A binder for this DinB family protein from Arachidicoccus faces a chemically mixed surface. Greasy helical side chains lie beside histidines, and the neighbouring loops present backbone groups and basic residues, so the problem is to cover the nonpolar patches without leaving polar groups unpaired.

Target: MQTAAEISLAYLRRSRTLFLGMIEDLSLEQLNEVPEGFNNNIIWNMGHILVSTLGLCYIRSQVKPALTLPFPGRFGKGTRPEVNATLEEVAEIKKLLVTSLDQIEADIQAGVFTKWQTCSTDTYQIPMDSVENTLVCCLAHENLHLGIARAQKAVLKQAEAVKSAKMQGPEVALNSI

Starting minibinder, 66 residues: PKEMSDDELEEWMKEMFPKLYEKFKKKKKKSKKKSKKKLSRKEEISDLIQFIVNNALYDDDDDFFA

Computed backbone of the complex, before any changes:
């Protein structure tokens, strides 16, 4: 029988794999573009799920994870893209999306999360009494941001399709020609 | 992984969530004038943790849409 934490981590890993797969065909320029109608971009949403899940797990336990985040202050709640992410920074975020879950899993198994300040969230209005409950909340939150990033990609692709139709003629129905 | 002191935790929260940290400090200045009650360091850290956690996963339309 899997623990609630093991189940939540399995879904978090799957959700992040879907995010990484969704961006495989996107350029650095597309990852950095703030699409019409949005206040942020795809790379911001990637960094945001990383920072938010790490923060919620380790702040509550007053323990510093054995990770280095080289981009402090860029992706937390209330920030917006102000500087384009580089290829190196994108690669670092992709790596940390995997390794940060590995670190959380190891720290759960090592009993790191025994000290815990209970808080409730205004969004979900359920007390987060444990790392297990926190991971469930984070899973919901990360999938909301994946959905936003998917919508951002759709807007970018539509805008590019319209530009291509104007340059090449009225019908632009084929991918990867 | 290492336990953080209260000062280390506050600095890490400020690094991770700078906009929420600034909002909390602004709110505390107004509340301090009204209450005059002195909070311990532990109570201040606990209040900051609660504020960050309450707001870090809160998403409204202004977070996403122009």
């Amino acid at each position: 029988m899997q623990t609630a934490a093991e189940i939540s981590l399995a879904y978090l890993r799957r959700s992040r794999t879907l995010f990484l797969g969704m961006i495989e065909d996107l350029s650095l320029e597309q990852l950095n573009e703030v699409p019409e109608g949005f206040n942020n971009n795809i790379i911001w949403n990637m960094g945001h799920i990383l920072v938010s899940t790490l923060g919620l797990c380790y702040i509550r336990s007053q323990v510093k994870p054995a990770l280095t985040l080289p981009f402090p202050g860029r992706f937390g709640k209330g920030t917006r893209p102000e500087v384009n992410a580089t290829l190196e920074e994108v690669a670092e975020i992709k790596k940390l999306l995997v390794t940060s879950l590995d670190q959380i899993e190891a720290d759960i198994q090592a009993g790191v999360f025994t000290k815990w300040q209970t808080c409730s969230t205004d969004t979900y209005q359920i007390p987060m009494d444990s790392v297990e409950n926190t991971l469930v909340c984070c899973l919901a939150h990360e999938n909301l941001h994946l959905g936003i990033a998917r919508a951002q990609k759709a807007v970018l692709k539509q805008a590019e399709a319209v530009k291509s139709a104007k340059m090449q003629g009225p019908e632009v129905a084929l991918n990867s020609i | 992984p290492k336990e953080m002191s209260d000062d280390e935790l506050e600095e890490w929260m400020k690094e991770m969530f700078p906009k929420l940290y600034e909002k909390f400090k602004k709110k505390k200045k107004k509340s301090k004038k009204k209450s005059k009650k002195k909070l311990s360091r532990k109570e201040e850290i606990s209040d900051l943790i609660q504020f960050i956690v309450n707001n870090a996963l809160y998403d409204d339309d202004d977070d996403f849409f122009a």

All structures here, and every shift in binding, come from computation and have not been checked by measurement. Each variant is built on the baseline, the best design so far.

## Variant 1

With W12I, V53D and D59M, the predicted interaction with the target suffers. Binder D53 gains a salt bridge to target R60, but I12 loses the tryptophan's packing against target Y58 and P65, and M59 gives up hydrogen bonds to target H141 and H145. These losses plausibly outweigh the new charge pair.

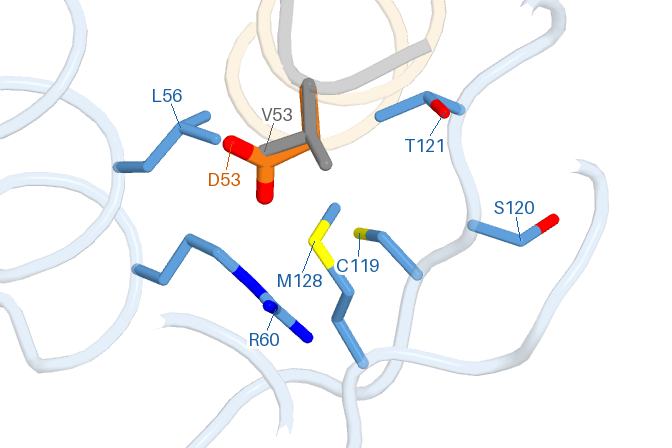
V53D beside target R60 and C119, with the old side chain gray, the new one orange and target residues blue. Throughout, dashed lines are the polar contacts of just the one model drawn; the discussion ignores those that don't recur across predictions.

## Variant 2

It would seem that P18E, K19P and A56W leave predicted affinity about where it was. Binder W56 settles against target H48, V51 and K77 and hydrogen-bonds to S52, while binder positions 18 and 19 loosen from target G73 and G78. The effects may cancel.

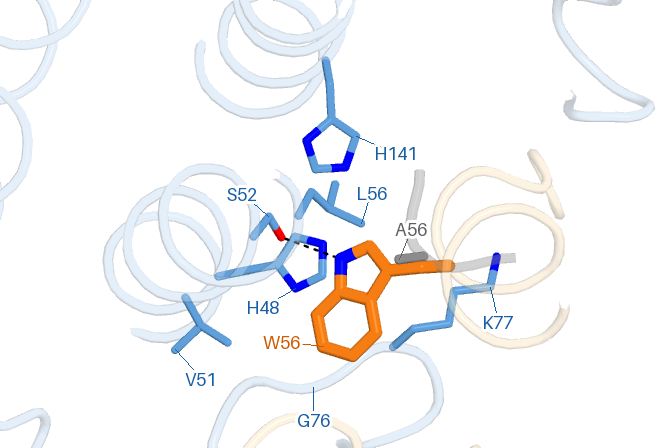
A56W among target H48, V51, S52 and K77.

## Variant 3

What L9Q, L57V and Y58L produce is weaker predicted binding. The shorter binder V57 no longer reaches target C137 and H141. Binder L58 takes over that surface, however, so the contacts offer no simple explanation.

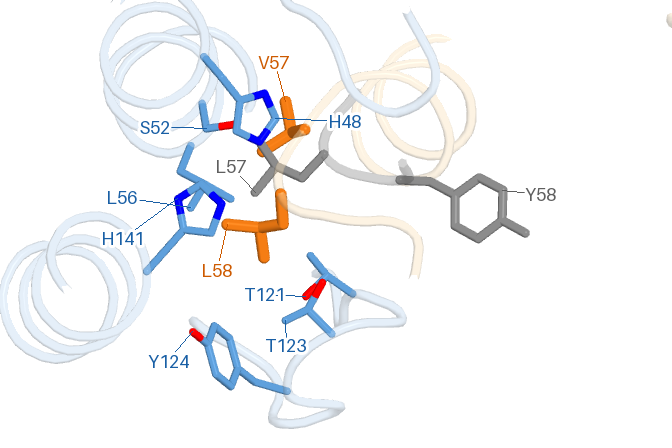
Y58L and L57V near target S52, L56 and H141, with the old binder overlaid on the new pose.

## Variant 4

With M4S, F17M, Y58T and F64Q, the binder is expected to hold the target far less avidly. The pose shifts, and binder S4 loses the backbone bonds to target Q62. Binder M17 only grazes the patch around target I59, and binder Q64 leaves target L144 and H145. Shedding so much nonpolar contact is a likely cause.

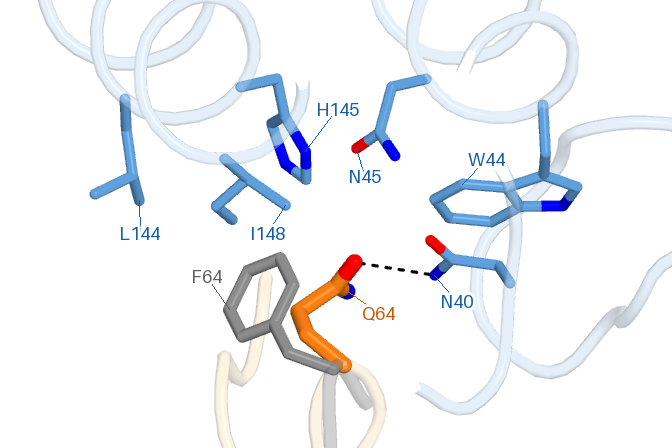
F64Q near target N40, L144, H145 and I148.

## Variant 5

F17L, L57Y, D59N and F65K leave the design a much weaker binder in the model. Binder Y57 adds packing against target T121 and Y124, but L17 withdraws from target V51, G55 and I59, and N59 loses both histidine hydrogen bonds. Leucine may be too small to replace the ring at 17, though its effect is not isolated.

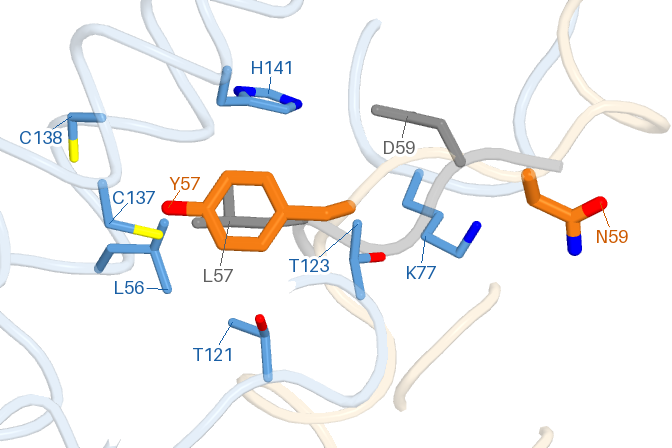
L57Y and D59N around target L56, K77, T121 and H141.

## Variant 6

Once D6L, L9F, I52V and N55D are in the sequence, computed affinity is far lower. The binder cannot be placed reliably, so there are no new contacts to interpret. In the baseline, binder D6 and L9 both engage target Q62, and disturbing that pair may contribute.

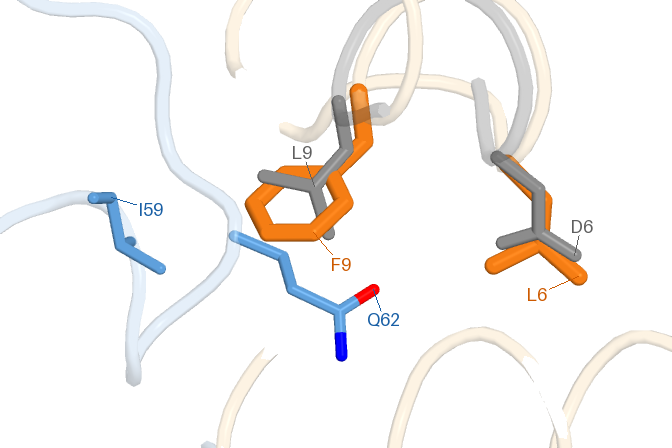
L9F and D6L with target I59 and Q62.

## Variant 7

The modelled interaction between the target and the I49V, A56M variant benefits. Binder V49 keeps the contacts with target I59 and Q117. Where alanine only brushed the surface, binder M56 rests against target S52, G55 and L56, suggesting that its flexible chain fills spare room. Both swaps enter the baseline.

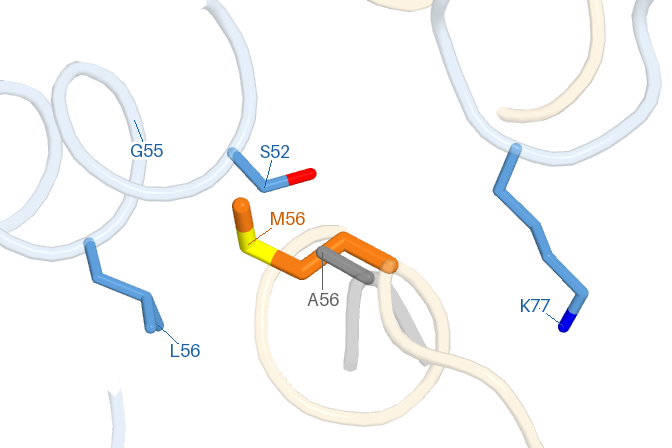
A56M beside target S52, G55 and L56.

## Variant 8

L57M and F64E appear to leave predicted affinity lower. Binder M57 packs much like leucine but loses a backbone bond to target K77. Binder E64 abandons target L144, H145 and I148, and the tail's backbone bonds to target N39 and G37 lapse. A carboxylate probably suits that largely nonpolar patch poorly, but either swap could be responsible.

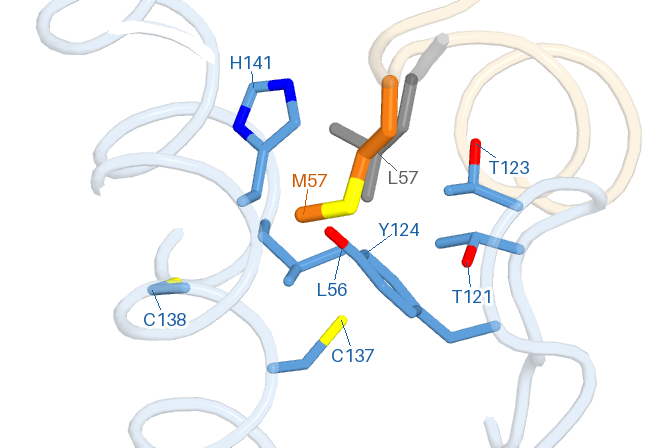
L57M among target L56, T121, Y124, C137 and H141.

## Variant 9

W12Y, F64D and A66D produce essentially unaltered binding in the prediction. Binder Y12 keeps the tryptophan's partners, target Y58, I59 and P65, while binder D64 and D66 find no lasting contact. A new salt bridge from binder K2 to target D107 may compensate, or the ring at 64 may be dispensable. The baseline stands.

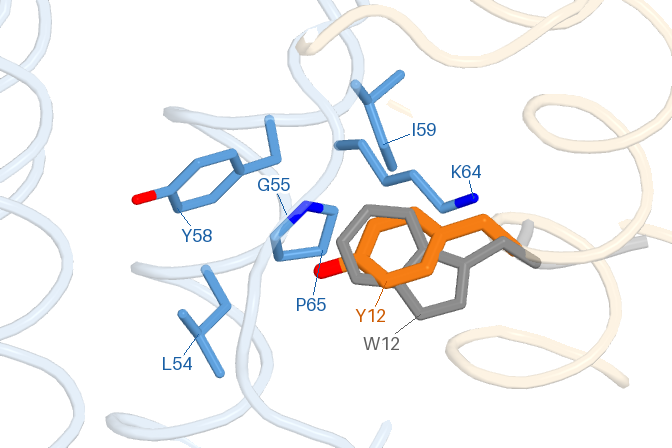
W12Y beside target Y58, I59 and P65.

## Variant 10

With P1S, K2E, W12Y and M16L, the binder is predicted to bind more avidly. Binder E2 keeps its backbone bond to target K64 and adds a salt bridge, and binder E8 pairs with the same lysine. Binder S1 still touches target V112, while binder Y12 and L16 pack less widely than their predecessors, so charge pairing seems the likelier explanation. All four swaps carry forward.

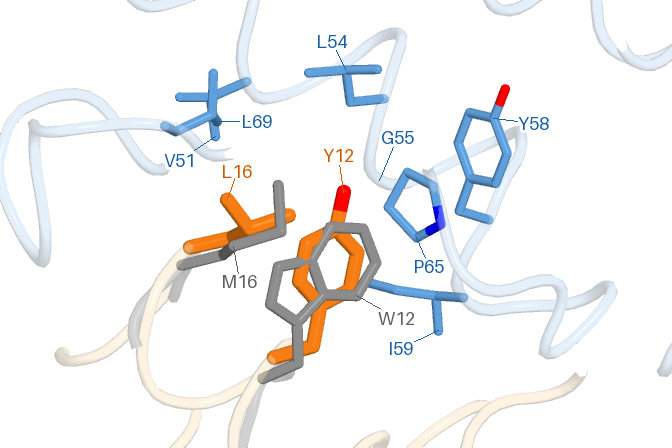
W12Y and M16L near target V51, I59, P65 and L69.

## Variant 11

M13Q, N54K and Y58G leave the design about as good a binder, as modelled. Binder Q13 still lies against target I59, and K54 adds packing to its backbone bond with target D122. That may offset the tyrosine's lost contacts with target T123 and L144. None of these swaps is kept.

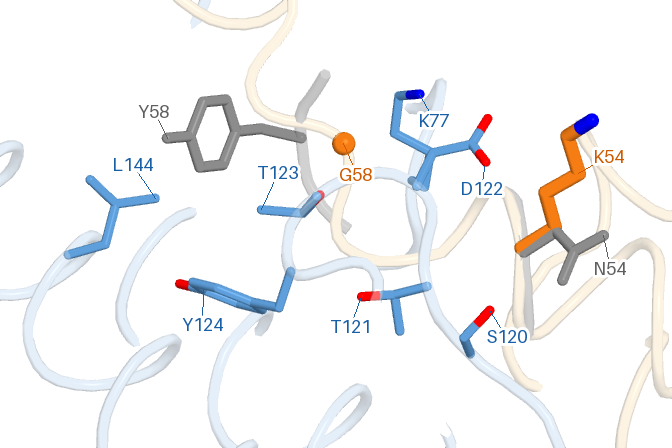
N54K and Y58G around target D122, T123 and L144.

## Variant 12

Once E2N, L57P, D59N and F64L are in place, expected affinity is much lower. Neutralising the two acids removes salt bridges to target K64 and K77. Binder P57 loses the backbone bond to target K77 and the packing against Y124, and binder L64 falls short of target L144 and H145. The damage is probably cumulative.

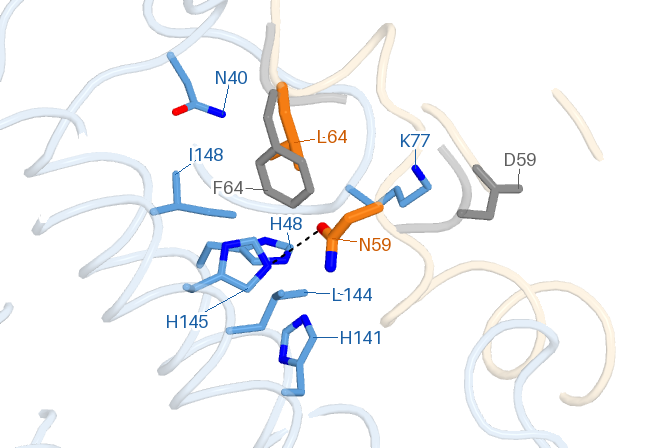
F64L and D59N near target K77, L144, H145 and I148.

## Variant 13

With E15M, Q50E and F65L, the computed interaction benefits. Binder M15 adds nonpolar contact with target L69, while binder E50 remains peripheral. Binder L65 moves from target F38 to G37, and the tail appears to slip by one residue, bringing binder F64 onto target F38 and binder D63 onto the backbone of target N39. Either region could supply the gain, and all three swaps join the baseline.

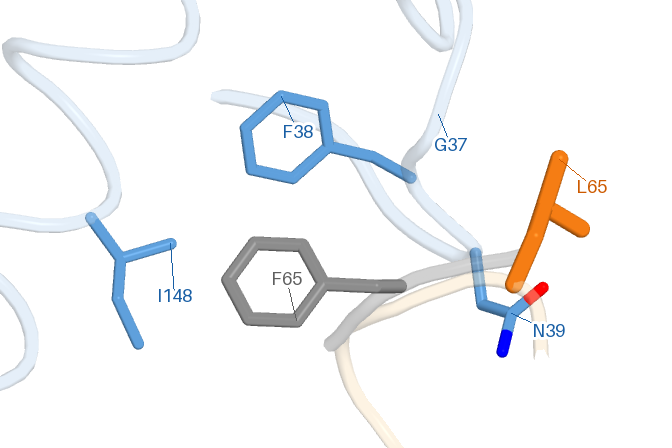
F65L beside target G37, F38 and N39.

## Variant 14

It would seem that D6G and D63G leave modelled affinity lower. Binder G6 loses the hydrogen bond to target Q62. Binder G63 keeps its backbone bond to target N39 but releases N40 and I148. Glycine's flexibility may add to the cost.

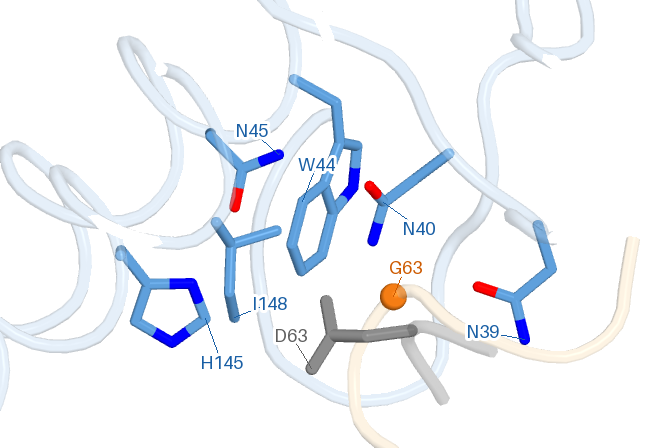
D63G near target N39, N40 and I148.

## Variant 15

What E8D, I52V, L57Y and D63P produce is far weaker predicted binding. Binder D8 and V52 behave as their predecessors do, but Y57 retains only target L56, losing T121, Y124, H141 and K77. Binder P63, which has no amide hydrogen, loses the bonds to target N39 and N40. These last two swaps are the likelier causes.

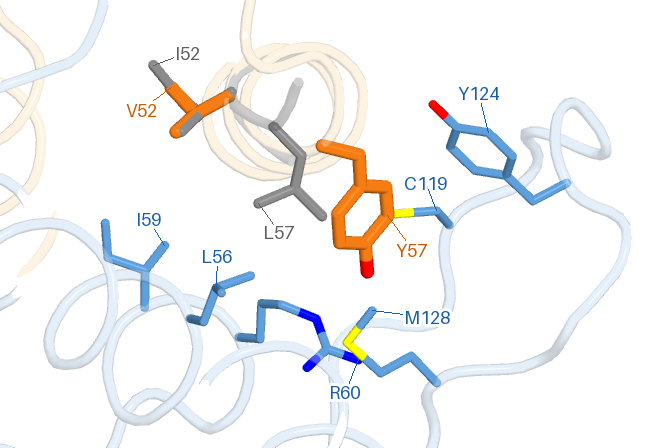
L57Y and I52V near target L56, I59 and Y124, with the old binder overlaid on the new pose.

## Variant 16

L16I, L57F and Y58L leave the design a weaker binder by prediction. Binder I16 still meets target V51. Binder F57 trades target T121, Y124 and K77 for M128 and C137, and binder L58 loses target T123, L144 and I148. The bulkier ring at 57 may unseat this stretch of loop.

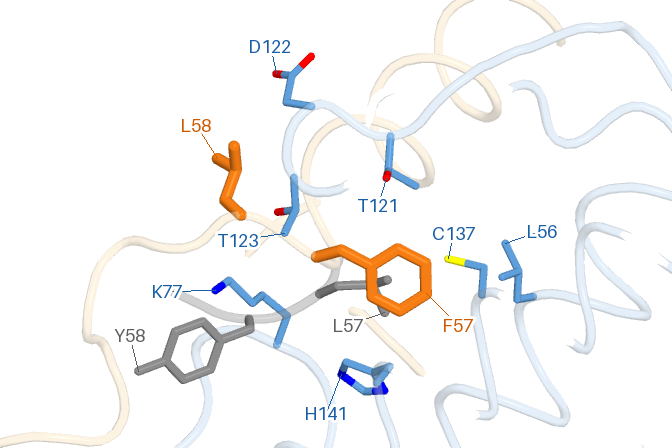
L57F and Y58L among target L56, T123, C137 and H141.

## What this target wants

The best design is variant 13, predicted to bind far better than the start. It carries P1S, K2E, W12Y, E15M, M16L, I49V, Q50E, A56M and F65L.

Final sequence: SEEMSDDELEEYMKMLFPKLYEKFKKKKKKSKKKSKKKLSRKEEISDLVEFIVNNMLYDDDDDFLA

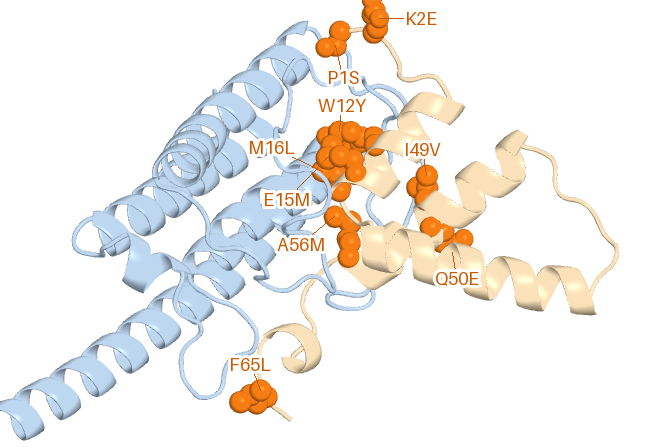
The final complex, with the target pale blue, the binder pale orange and side chains that differ from the start as orange spheres.

Every swap comes with others, so preferences at single positions are inferences. The predictions favor nonpolar cover from target V51 through L69: an aromatic at binder position 12, phenylalanine at 17, and methionines at 15 and 56. They also favor leucine at binder 57, among target L56, T121, Y124 and H141. Every variant replacing it fares worse, as do both that replace binder F17.

Around this core, they favor acids at binder 2 and 8 for target K64, and keeping binder M4 and D6 for target Q62. In the tail, they favor aspartate at 63 beside target N39 and N40, and probably at 59, although its contacts do not persist. Binder positions 13, 18, 19, 54 and 58 look more tolerant, and evidence at 64 is mixed. The predictions argue against smaller aliphatic replacements at 12 or 17, rings at 57, and glycine or proline at 63.